# Nanobody design against a Rhizobium RelE/ParE family toxin

The target is a type II toxin-antitoxin system RelE/ParE family toxin from an unclassified Rhizobium, possibly a single domain of it.

Target sequence: MAELVFTNRAKRDLRRMWQTIARHNNTAADGLYQRMMAKLQRASAYPFIGPARPEIAERARVIVEGNYIAIYEPTNTGILVVGIVDGRRDPETW

Starting nanobody, numbered sequentially along the chain: QVQLVESGGGLVQAEGSLRLSCLVSGDISNAFSAGWYRQAPGKQREFVARIFDEDPTVYADSVRGRFTISKDNSKKTLYLQMGSLQPEDTAVYYCRLIGSRSYWGQGTQVTVSS

The predicted pose of the binder on its target:
Amino acid sequence: MAELVFTNRAKRDLRRMWQTIARHNNTAADGLYQRMMAKLQRASAYPFIGPARPEIAERARVIVEGNYIAIYEPTNTGILVVGIVDGRRDPETW
Amino acid sequence: QVQLVESGGGLVQAEGSLRLSCLVSGDISNAFSAGWYRQAPGKQREFVARIFDEDPTVYADSVRGRFTISKDNSKKTLYLQMGSLQPEDTAVYYCRLIGSRSYWGQGTQVTVSS
């Protein structure tokens, strides 16, 4: 079974993404969460599906949903999500 | 593994009250939101209420003032106190935990007769 794993940073990023939206619109937060998780689950089965972004890290790939960008690395058994960032913010802060 | 078990559903007359419970088991250290959702026949599942440790509770407009979400961390239980029930509140009610994974209970039927 393909594995979807999050680093501690990615878990905190996911919480922040959810909370930022859910404070004002719970339906929108649910939708974003569902679509992001569906894309990440697909990436766990097809680890190279997201475009490579070596400027972020040597093995980094990305999945975009709405304004948010999930940064992940392929692993032997799936993917490791290393961060989730607001794509509207300065890339140097990622 | 994480399991959610709802209870407390049933048949109740309009204007009545009902309290739903959701017993949570397993490791929930990565969860950051707990809430209730409902699905009426032929409709999409919709948000009802959300609670989180340090944030204010949030309610759908349709239930605000009539429903109260709460939790008891020592019993690992999430509650939904439903008052002033109307026929349109008839649905299967689900509890949900959201974190690095999303977990759903099996649901409990609430039926409000006129």
């Amino acid at each position: 079974m393909a594995e979807l794993v999050f680093t501690n940073r990615a878990k905190r990023d996911l919480r922040r993404m959810w909370q930022t939206i859910a404070r004002h619109n719970n339906t929108a937060a649910d939708g974003l969460y569902q679509r992001m998780m569906a894309k990440l689950q697909r990436a766990s089965a097809y680890p190279f599906i997201g475009p490579a972004r070596p400027e972020i890290a040597e093995r980094a790939r990305v999945i975009v949903e709405g304004n948010y960008i999930a940064i992940y690395e392929p692993t032997n058994t799936g993917i490791l999500v290393v961060g989730i960032v607001d794509g509207r913010r300065d890339p140097e802060t990622w | 593994q994480v399991q959610l078990v709802e209870s407390g559903g049933g048949l109740v007359q309009a204007e009545g009250s009902l309290r739903l419970s959701c017993l949570v088991s397993g490791d929930i250290s990565n969860a950051f939101s707990a809430g209730w959702y409902r699905q009426a026949p032929g409709k999409q599942r919709e948000f009802v209420a959300r609670i989180f440790d340090e944030d204010p509770t949030v309610y759908a407009d349709s239930v605000r003032g009539r429903f109260t979400i709460s939790k008891d961390n020592s019993k690992k239980t999430l509650y939904l106190q439903m008052g002033s029930l109307q026929p349109e509140d008839t649905a299967v009610y689900y509890c949900r935990l959201i974190g690095s994974r999303s977990y759903w209970g099996q649901g409990t039927q609430v039926t409000v007769s006129s």

All structures and binding effects here are model predictions, and experiments might show something different.

## The Arg15, Trp18 and Asp30 surface

The variant p.Phe32Arg is expected to reduce affinity sharply. In the starting design, the binder's CDR1 residue Phe32 rests against target Leu14, Arg15 and Trp18. With arginine there, the model cannot place the binder reliably. The mutation probably removes useful nonpolar contact while bringing a positive charge close to the target's own Arg15.

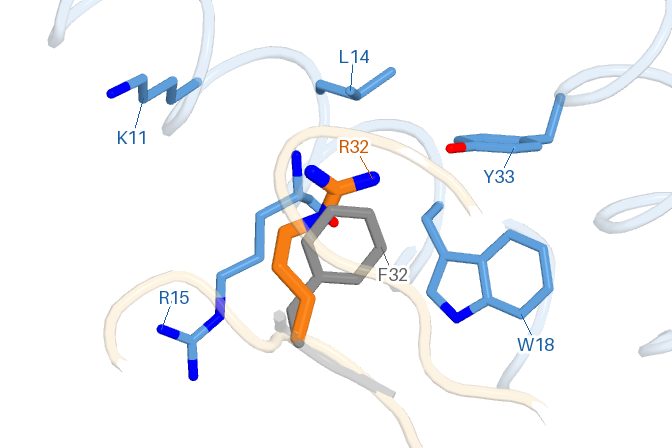
The p.Phe32Arg variant laid onto the earlier pose near Leu14, Arg15 and Trp18, with the old side chain in gray, the new one in orange and target residues in blue. These views use one predicted model apiece and draw its polar contacts as dashes; only those that persist from model to model count as bonds in the text.

With p.Phe52Ile/p.Arg96Leu, the modelled interaction gets much weaker. Phe52 in the binder's CDR2 lies against target Arg15, and Arg96 in CDR3 forms a salt bridge with target Asp30. The variant has no dependable bound arrangement. Leucine cannot pair with a carboxylate and isoleucine lacks a flat ring, so either change could be responsible.

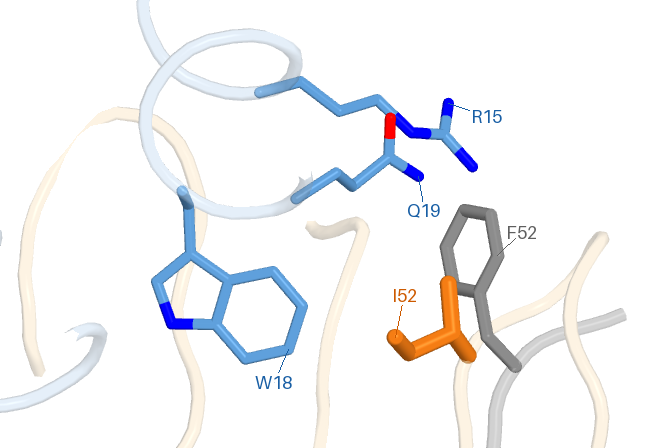
The p.Phe52Ile mutation beside target Arg15, Trp18 and Gln19.

The variant p.Arg96Asn/p.Arg101Met is less likely to bind, by the model, and its placement is uncertain. Asparagine at binder position 96 is polar, but it is too short and lacks the charge to reproduce the salt bridge to target Asp30. Binder Arg101 hydrogen-bonds to target Tyr33 through its backbone, which methionine could do in principle. The effects of the two mutations cannot be separated.

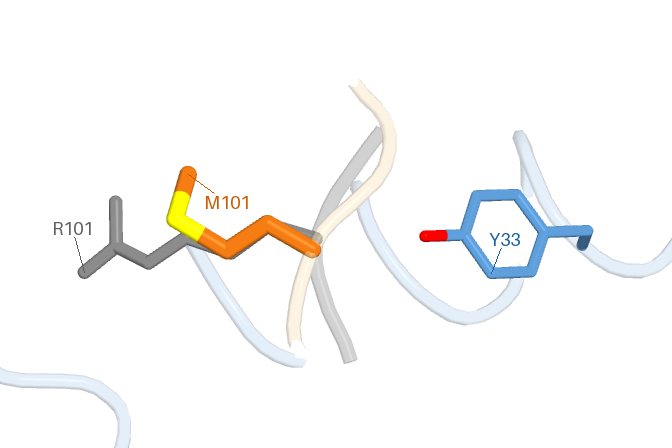
The p.Arg101Met mutation near target Tyr33, with the variant laid onto the earlier pose.

## CDR2 and the tip of CDR3

The mutation p.Val58Lys is expected to enhance affinity. Valine at this CDR2 position has no lasting contact with the target, whereas lysine hydrogen-bonds to the backbone of target Arg23. Binder Phe52 also picks up contact with target Gln19. A long, flexible side chain ending in a hydrogen-bond donor seems able to reach a backbone carbonyl that valine cannot use. This variant becomes the best design so far.

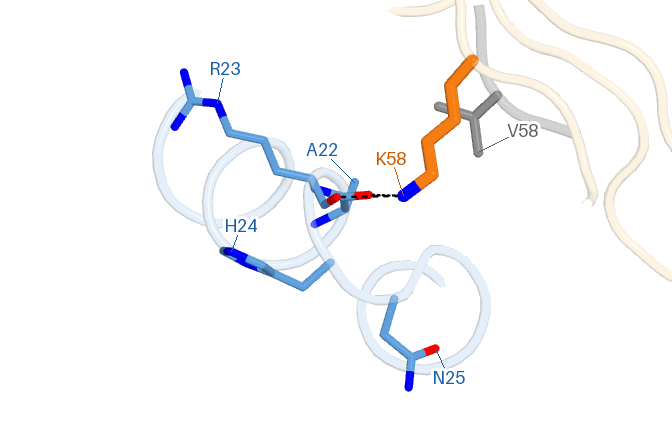
The p.Val58Lys mutation with target Ala22, Arg23, His24 and Asn25.

Adding p.Ser100Phe gives what is expected to be a weaker binder. Ser100 in CDR3 touches target Phe6, while the phenylalanine lies against target Lys11 and Leu14 instead. Elsewhere, binder Asn30 loses contact with Lys11, and binder Ser102 no longer nestles against target Tyr33. The rigid ring may fit poorly here and disturb its neighbours. The mutation is not kept.

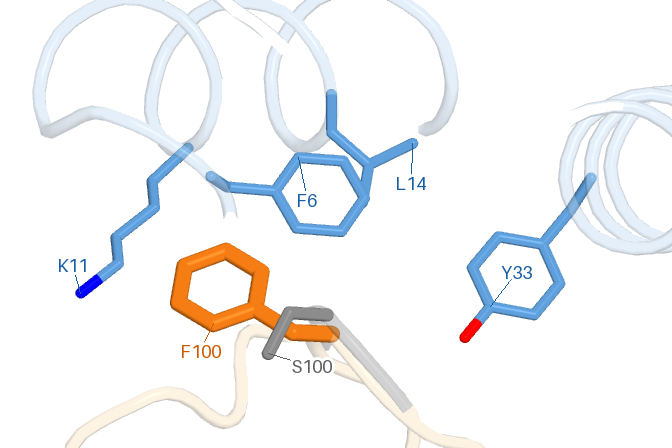
The p.Ser100Phe mutation among target Phe6, Lys11, Leu14 and Tyr33.

With p.Glu54Gly/p.Ser100Leu, the modelled interaction gets stronger. Binder Leu100 keeps the contact with target Phe6 and adds one with Lys11, although Ser102 loses its close fit against Tyr33. Leucine plausibly suits both an aromatic ring and the hydrocarbon stem of a lysine. Binder position 54 has no persistent target contact as either residue, but glycine could alter the shape of CDR2, so the gain belongs to the pair. Both mutations join Lys58 in the best design so far.

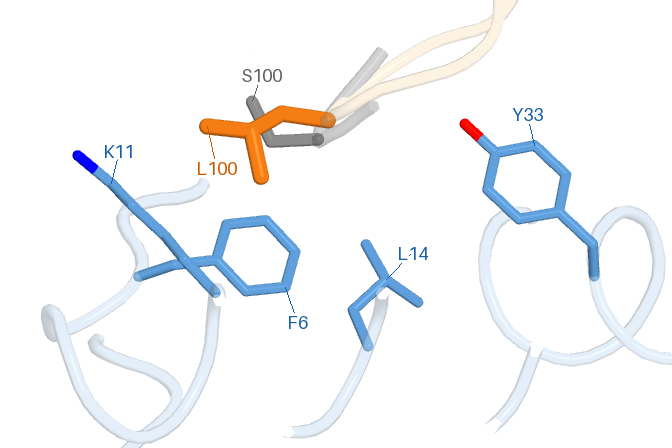
The p.Ser100Leu mutation among target Phe6, Lys11, Leu14 and Tyr33.

The variant p.Ala31Ile/p.Arg50Trp leaves predicted affinity about the same. Binder position 31 stays out of steady contact. Arg50 in CDR2 touches target Ala22 and hydrogen-bonds to its backbone and to Asn26, and tryptophan trades these interactions for packing against Trp18 and Asn26.

Binder Asn30 gains a hydrogen bond to target Lys11, and Phe52 meets Ala22. However, the hydrogen bond from binder Asp55 to target Gln19 disappears, as do those from the backbones of Arg101 and Ser102 to Tyr33. Gains and losses appear to cancel, and neither mutation is carried forward.

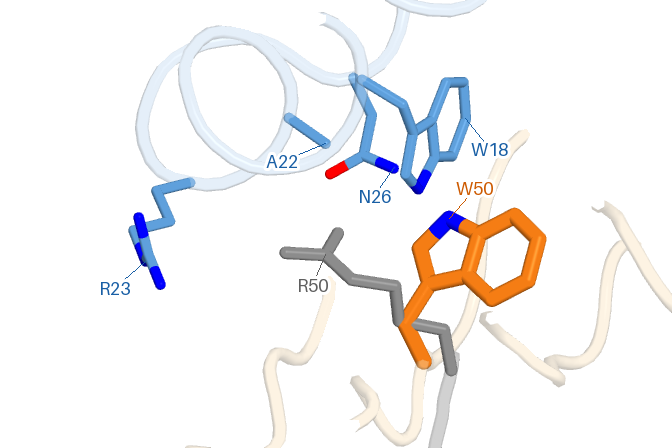
The p.Arg50Trp mutation with target Trp18, Ala22, Arg23 and Asn26.

The variant p.Ala34Met/p.Phe52Gly is about as likely to bind, by the model, as the best design so far, which stays in place. Binder position 34 does not engage the target before or after. Phe52 by now only grazes target Arg15, glycine gives up that contact, and binder Ser102 settles back against target Tyr33. The ring at 52 therefore seems dispensable in this setting. That casts suspicion on the loss of Arg96 in p.Phe52Ile/p.Arg96Leu, though both the background and the replacement at 52 differ.

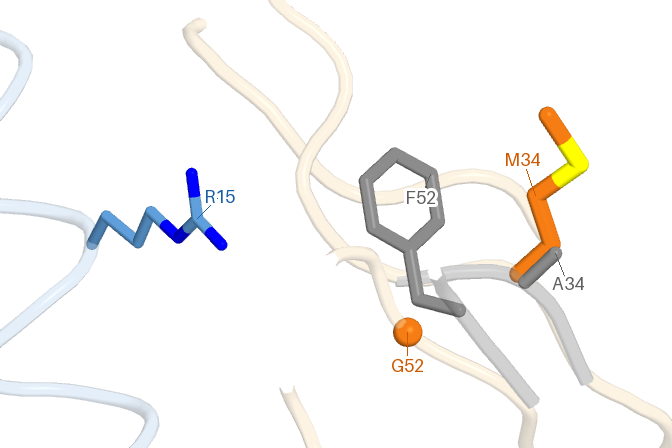
The p.Ala34Met/p.Phe52Gly mutations, with target Arg15 drawn.

## The loops around Trp18 and Tyr33

For p.Phe32Glu/p.Arg101Val, the model expects a large drop in affinity and finds no convincing placement. Glutamate might seem a natural partner for target Arg15, but it replaces a binder ring that also covers Leu14 and Trp18, where a charge is probably costly to bury. The branched valine at 101 could also strain the backbone that bonds to target Tyr33. Either mutation or both may account for the drop.

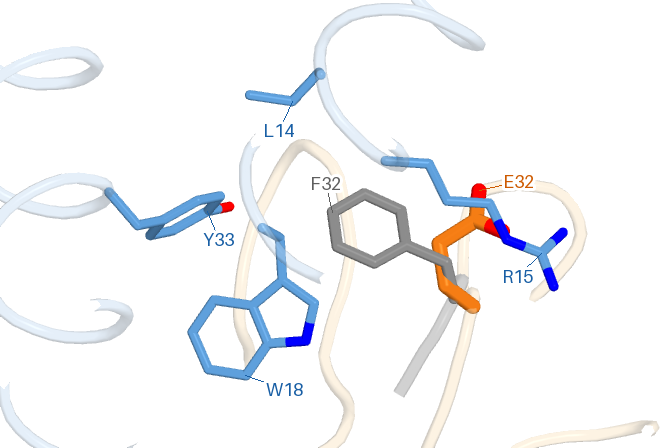
The p.Phe32Glu mutation near target Leu14, Arg15, Trp18 and Tyr33, with the variant laid onto the earlier pose.

The variant p.Lys58Val/p.Ile98Val is expected to be a weaker binder. Returning binder position 58 to valine removes the hydrogen bond to the backbone of target Arg23. In CDR3, Val98 still touches target Trp18 and Tyr33, as isoleucine does. The lost bond is the more visible explanation, though this pair alone cannot exclude a cost from the shorter side chain at 98.

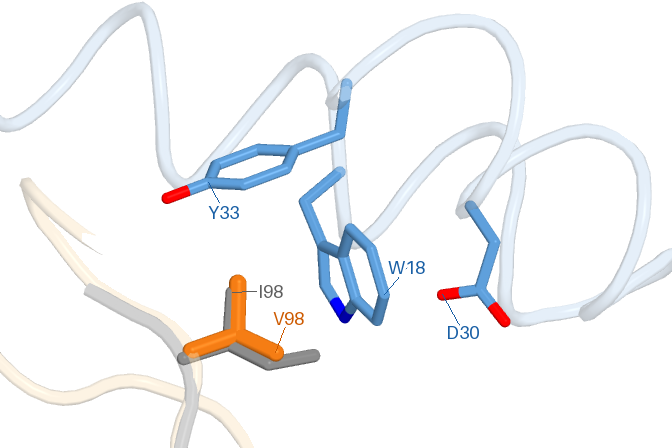
The p.Ile98Val mutation with target Trp18, Asp30 and Tyr33.

With p.Leu100Phe, the modelled interaction gets much weaker. Both binder side chains contact target Phe6 and Lys11, so the contacts do not explain the difference. Phenylalanine has now fared worse than both serine and leucine at this position, which suggests that its bulk or flat shape is a poor match.

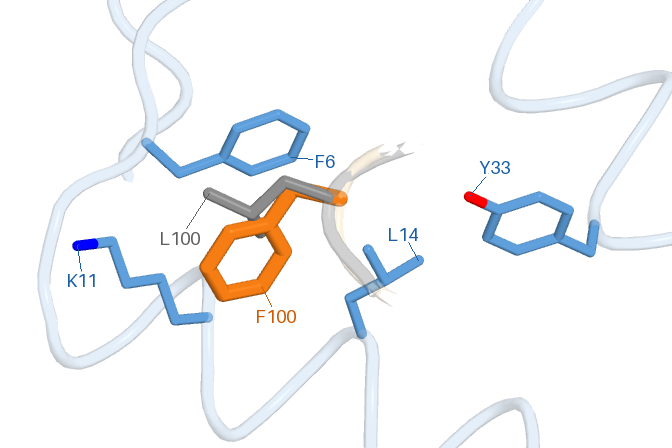
The p.Leu100Phe mutation among target Phe6, Lys11, Leu14 and Tyr33.

The variant p.Phe32Ile/p.Arg50Ser is far less likely to bind, by the model, and has no well-defined position on the target. Isoleucine keeps binder position 32 nonpolar but lacks the broad ring that meets target Leu14, Arg15 and Trp18. Serine at 50 is probably too short to reach target Ala22 and Asn26 as arginine does, or to offer the alternative packing seen with tryptophan. Neither change can be blamed alone.

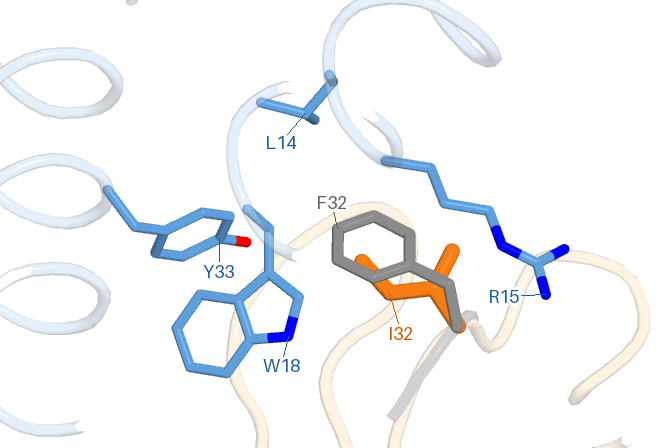
The p.Phe32Ile mutation near target Leu14, Arg15, Trp18 and Tyr33, with the variant laid onto the earlier pose.

The single mutation p.Gly99Leu is expected to reduce affinity greatly. The backbone of binder Gly99 hydrogen-bonds to target Tyr33, and with leucine the complex no longer takes a trustworthy shape. Glycine allows backbone angles that other residues resist, so CDR3 may need it to present its backbone to the tyrosine.

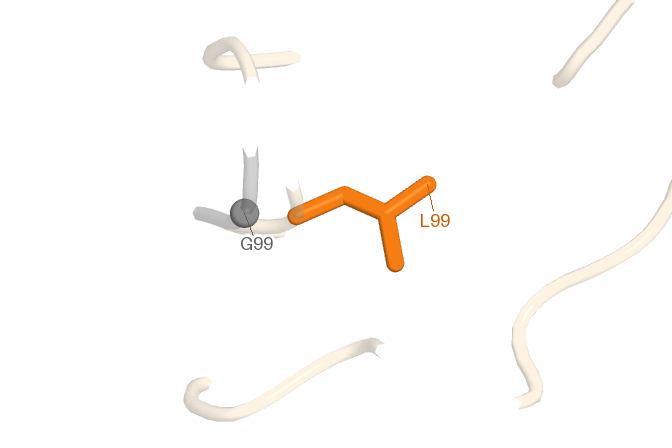
A close-up of p.Gly99Leu, with no target residue near enough to be drawn.

The variant p.Phe32Asp/p.Asp55Ala is expected to be a much weaker binder, and the model cannot settle on how it sits. Aspartate puts a short, charged group where binder Phe32 covers target Leu14, Arg15 and Trp18. Alanine at binder position 55 cannot make the hydrogen bond to target Gln19. The result fits the other replacements of Phe32, but leaves the separate value of Asp55 unknown.

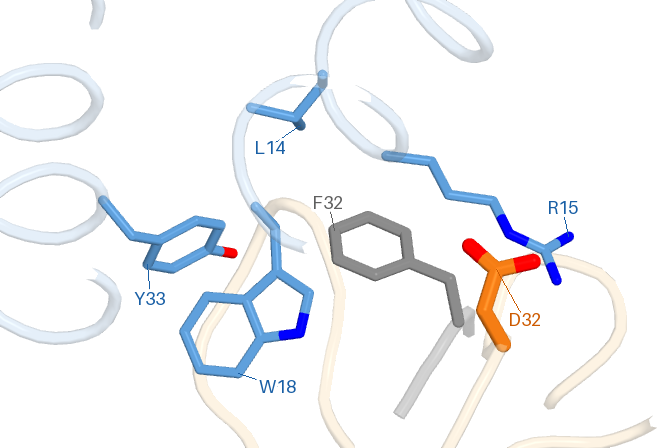
The p.Phe32Asp mutation near target Leu14, Arg15, Trp18 and Tyr33, with the variant laid onto the earlier pose.

On its own, p.Ile98Val leaves the modelled interaction essentially unchanged. Binder Ile98 touches target Trp18 and Tyr33, while valine here keeps only Tyr33. Since the smaller side chain is tolerated, the decline with p.Lys58Val/p.Ile98Val most likely comes from losing Lys58. The best design so far retains isoleucine.

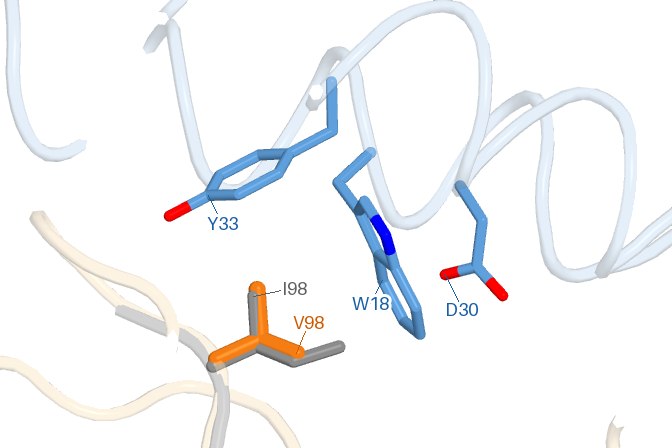
The p.Ile98Val mutation with target Trp18, Asp30 and Tyr33.

The mutation p.Arg101Leu makes the nanobody less likely to bind, by the model. The backbone hydrogen bond from binder position 101 to target Tyr33 disappears, and leucine only brushes that residue. A side chain can evidently matter even when the contact runs through the backbone, perhaps by influencing how the loop sits.

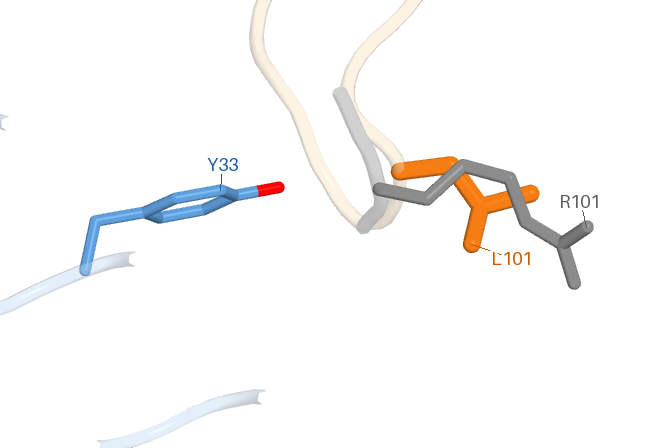
The p.Arg101Leu mutation near target Tyr33.

The mutation p.Phe32Tyr is expected to reduce affinity. The binder's tyrosine still lies against target Arg15 and Trp18 but loses Leu14. Its hydroxyl may be unwelcome beside that nonpolar side chain, or may nudge the ring away from it. Phenylalanine stays.

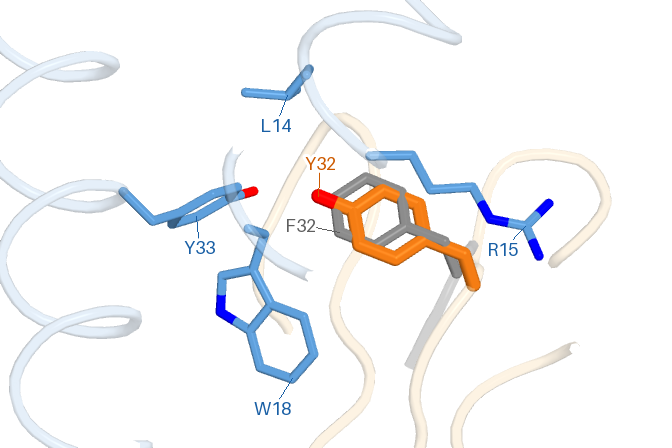
The p.Phe32Tyr mutation with target Leu14, Arg15, Trp18 and Tyr33.

## The whole interface

The best design overall carries p.Glu54Gly/p.Val58Lys/p.Ser100Leu. It is expected to be a much stronger binder than the starting nanobody, although the model is only moderately confident of its interface.

Final sequence: QVQLVESGGGLVQAEGSLRLSCLVSGDISNAFSAGWYRQAPGKQREFVARIFDGDPTKYADSVRGRFTISKDNSKKTLYLQMGSLQPEDTAVYYCRLIGLRSYWGQGTQVTVSS

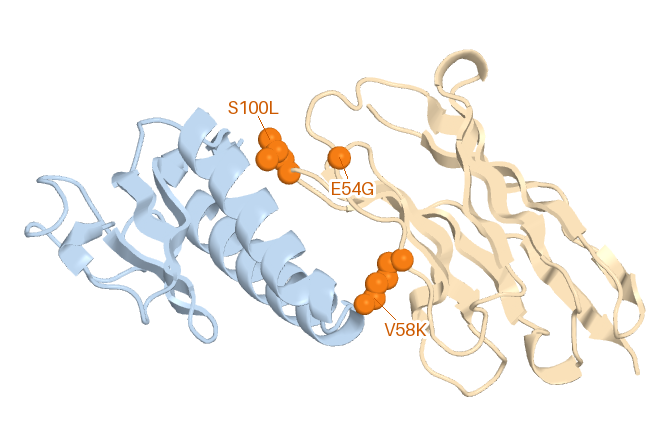
The final complex, with the target in pale blue, the binder in pale orange and the side chains that differ from the start as orange spheres.

The predictions favor a binder that covers the target's helical surface at Leu14, Arg15 and Trp18 with phenylalanine at position 32. Arginine and even tyrosine do worse there, as do the double variants containing glutamate, aspartate or isoleucine.

At target Tyr33, they favor a CDR3 that offers backbone hydrogen bonds from Gly99, Arg101 and Ser102, with isoleucine or valine alongside at 98. Leucine is best avoided at both 99 and 101. Near target Phe6 and Lys11, the preferred design has leucine at 100, introduced together with Gly54, while phenylalanine at 100 is unfavorable.

On the polar side, the predictions favor Lys58 reaching the backbone of target Arg23. They also support keeping Arg96 opposite target Asp30, although it is only ever changed alongside another residue. Binder Arg50 bonds to target Ala22 and Asn26, Asp55 to Gln19, and framework Tyr37 to Asn26 and Asp30, but their individual contributions are untested. Binder positions 31, 34, 50 and 52 accept some paired changes, with no predicted gain.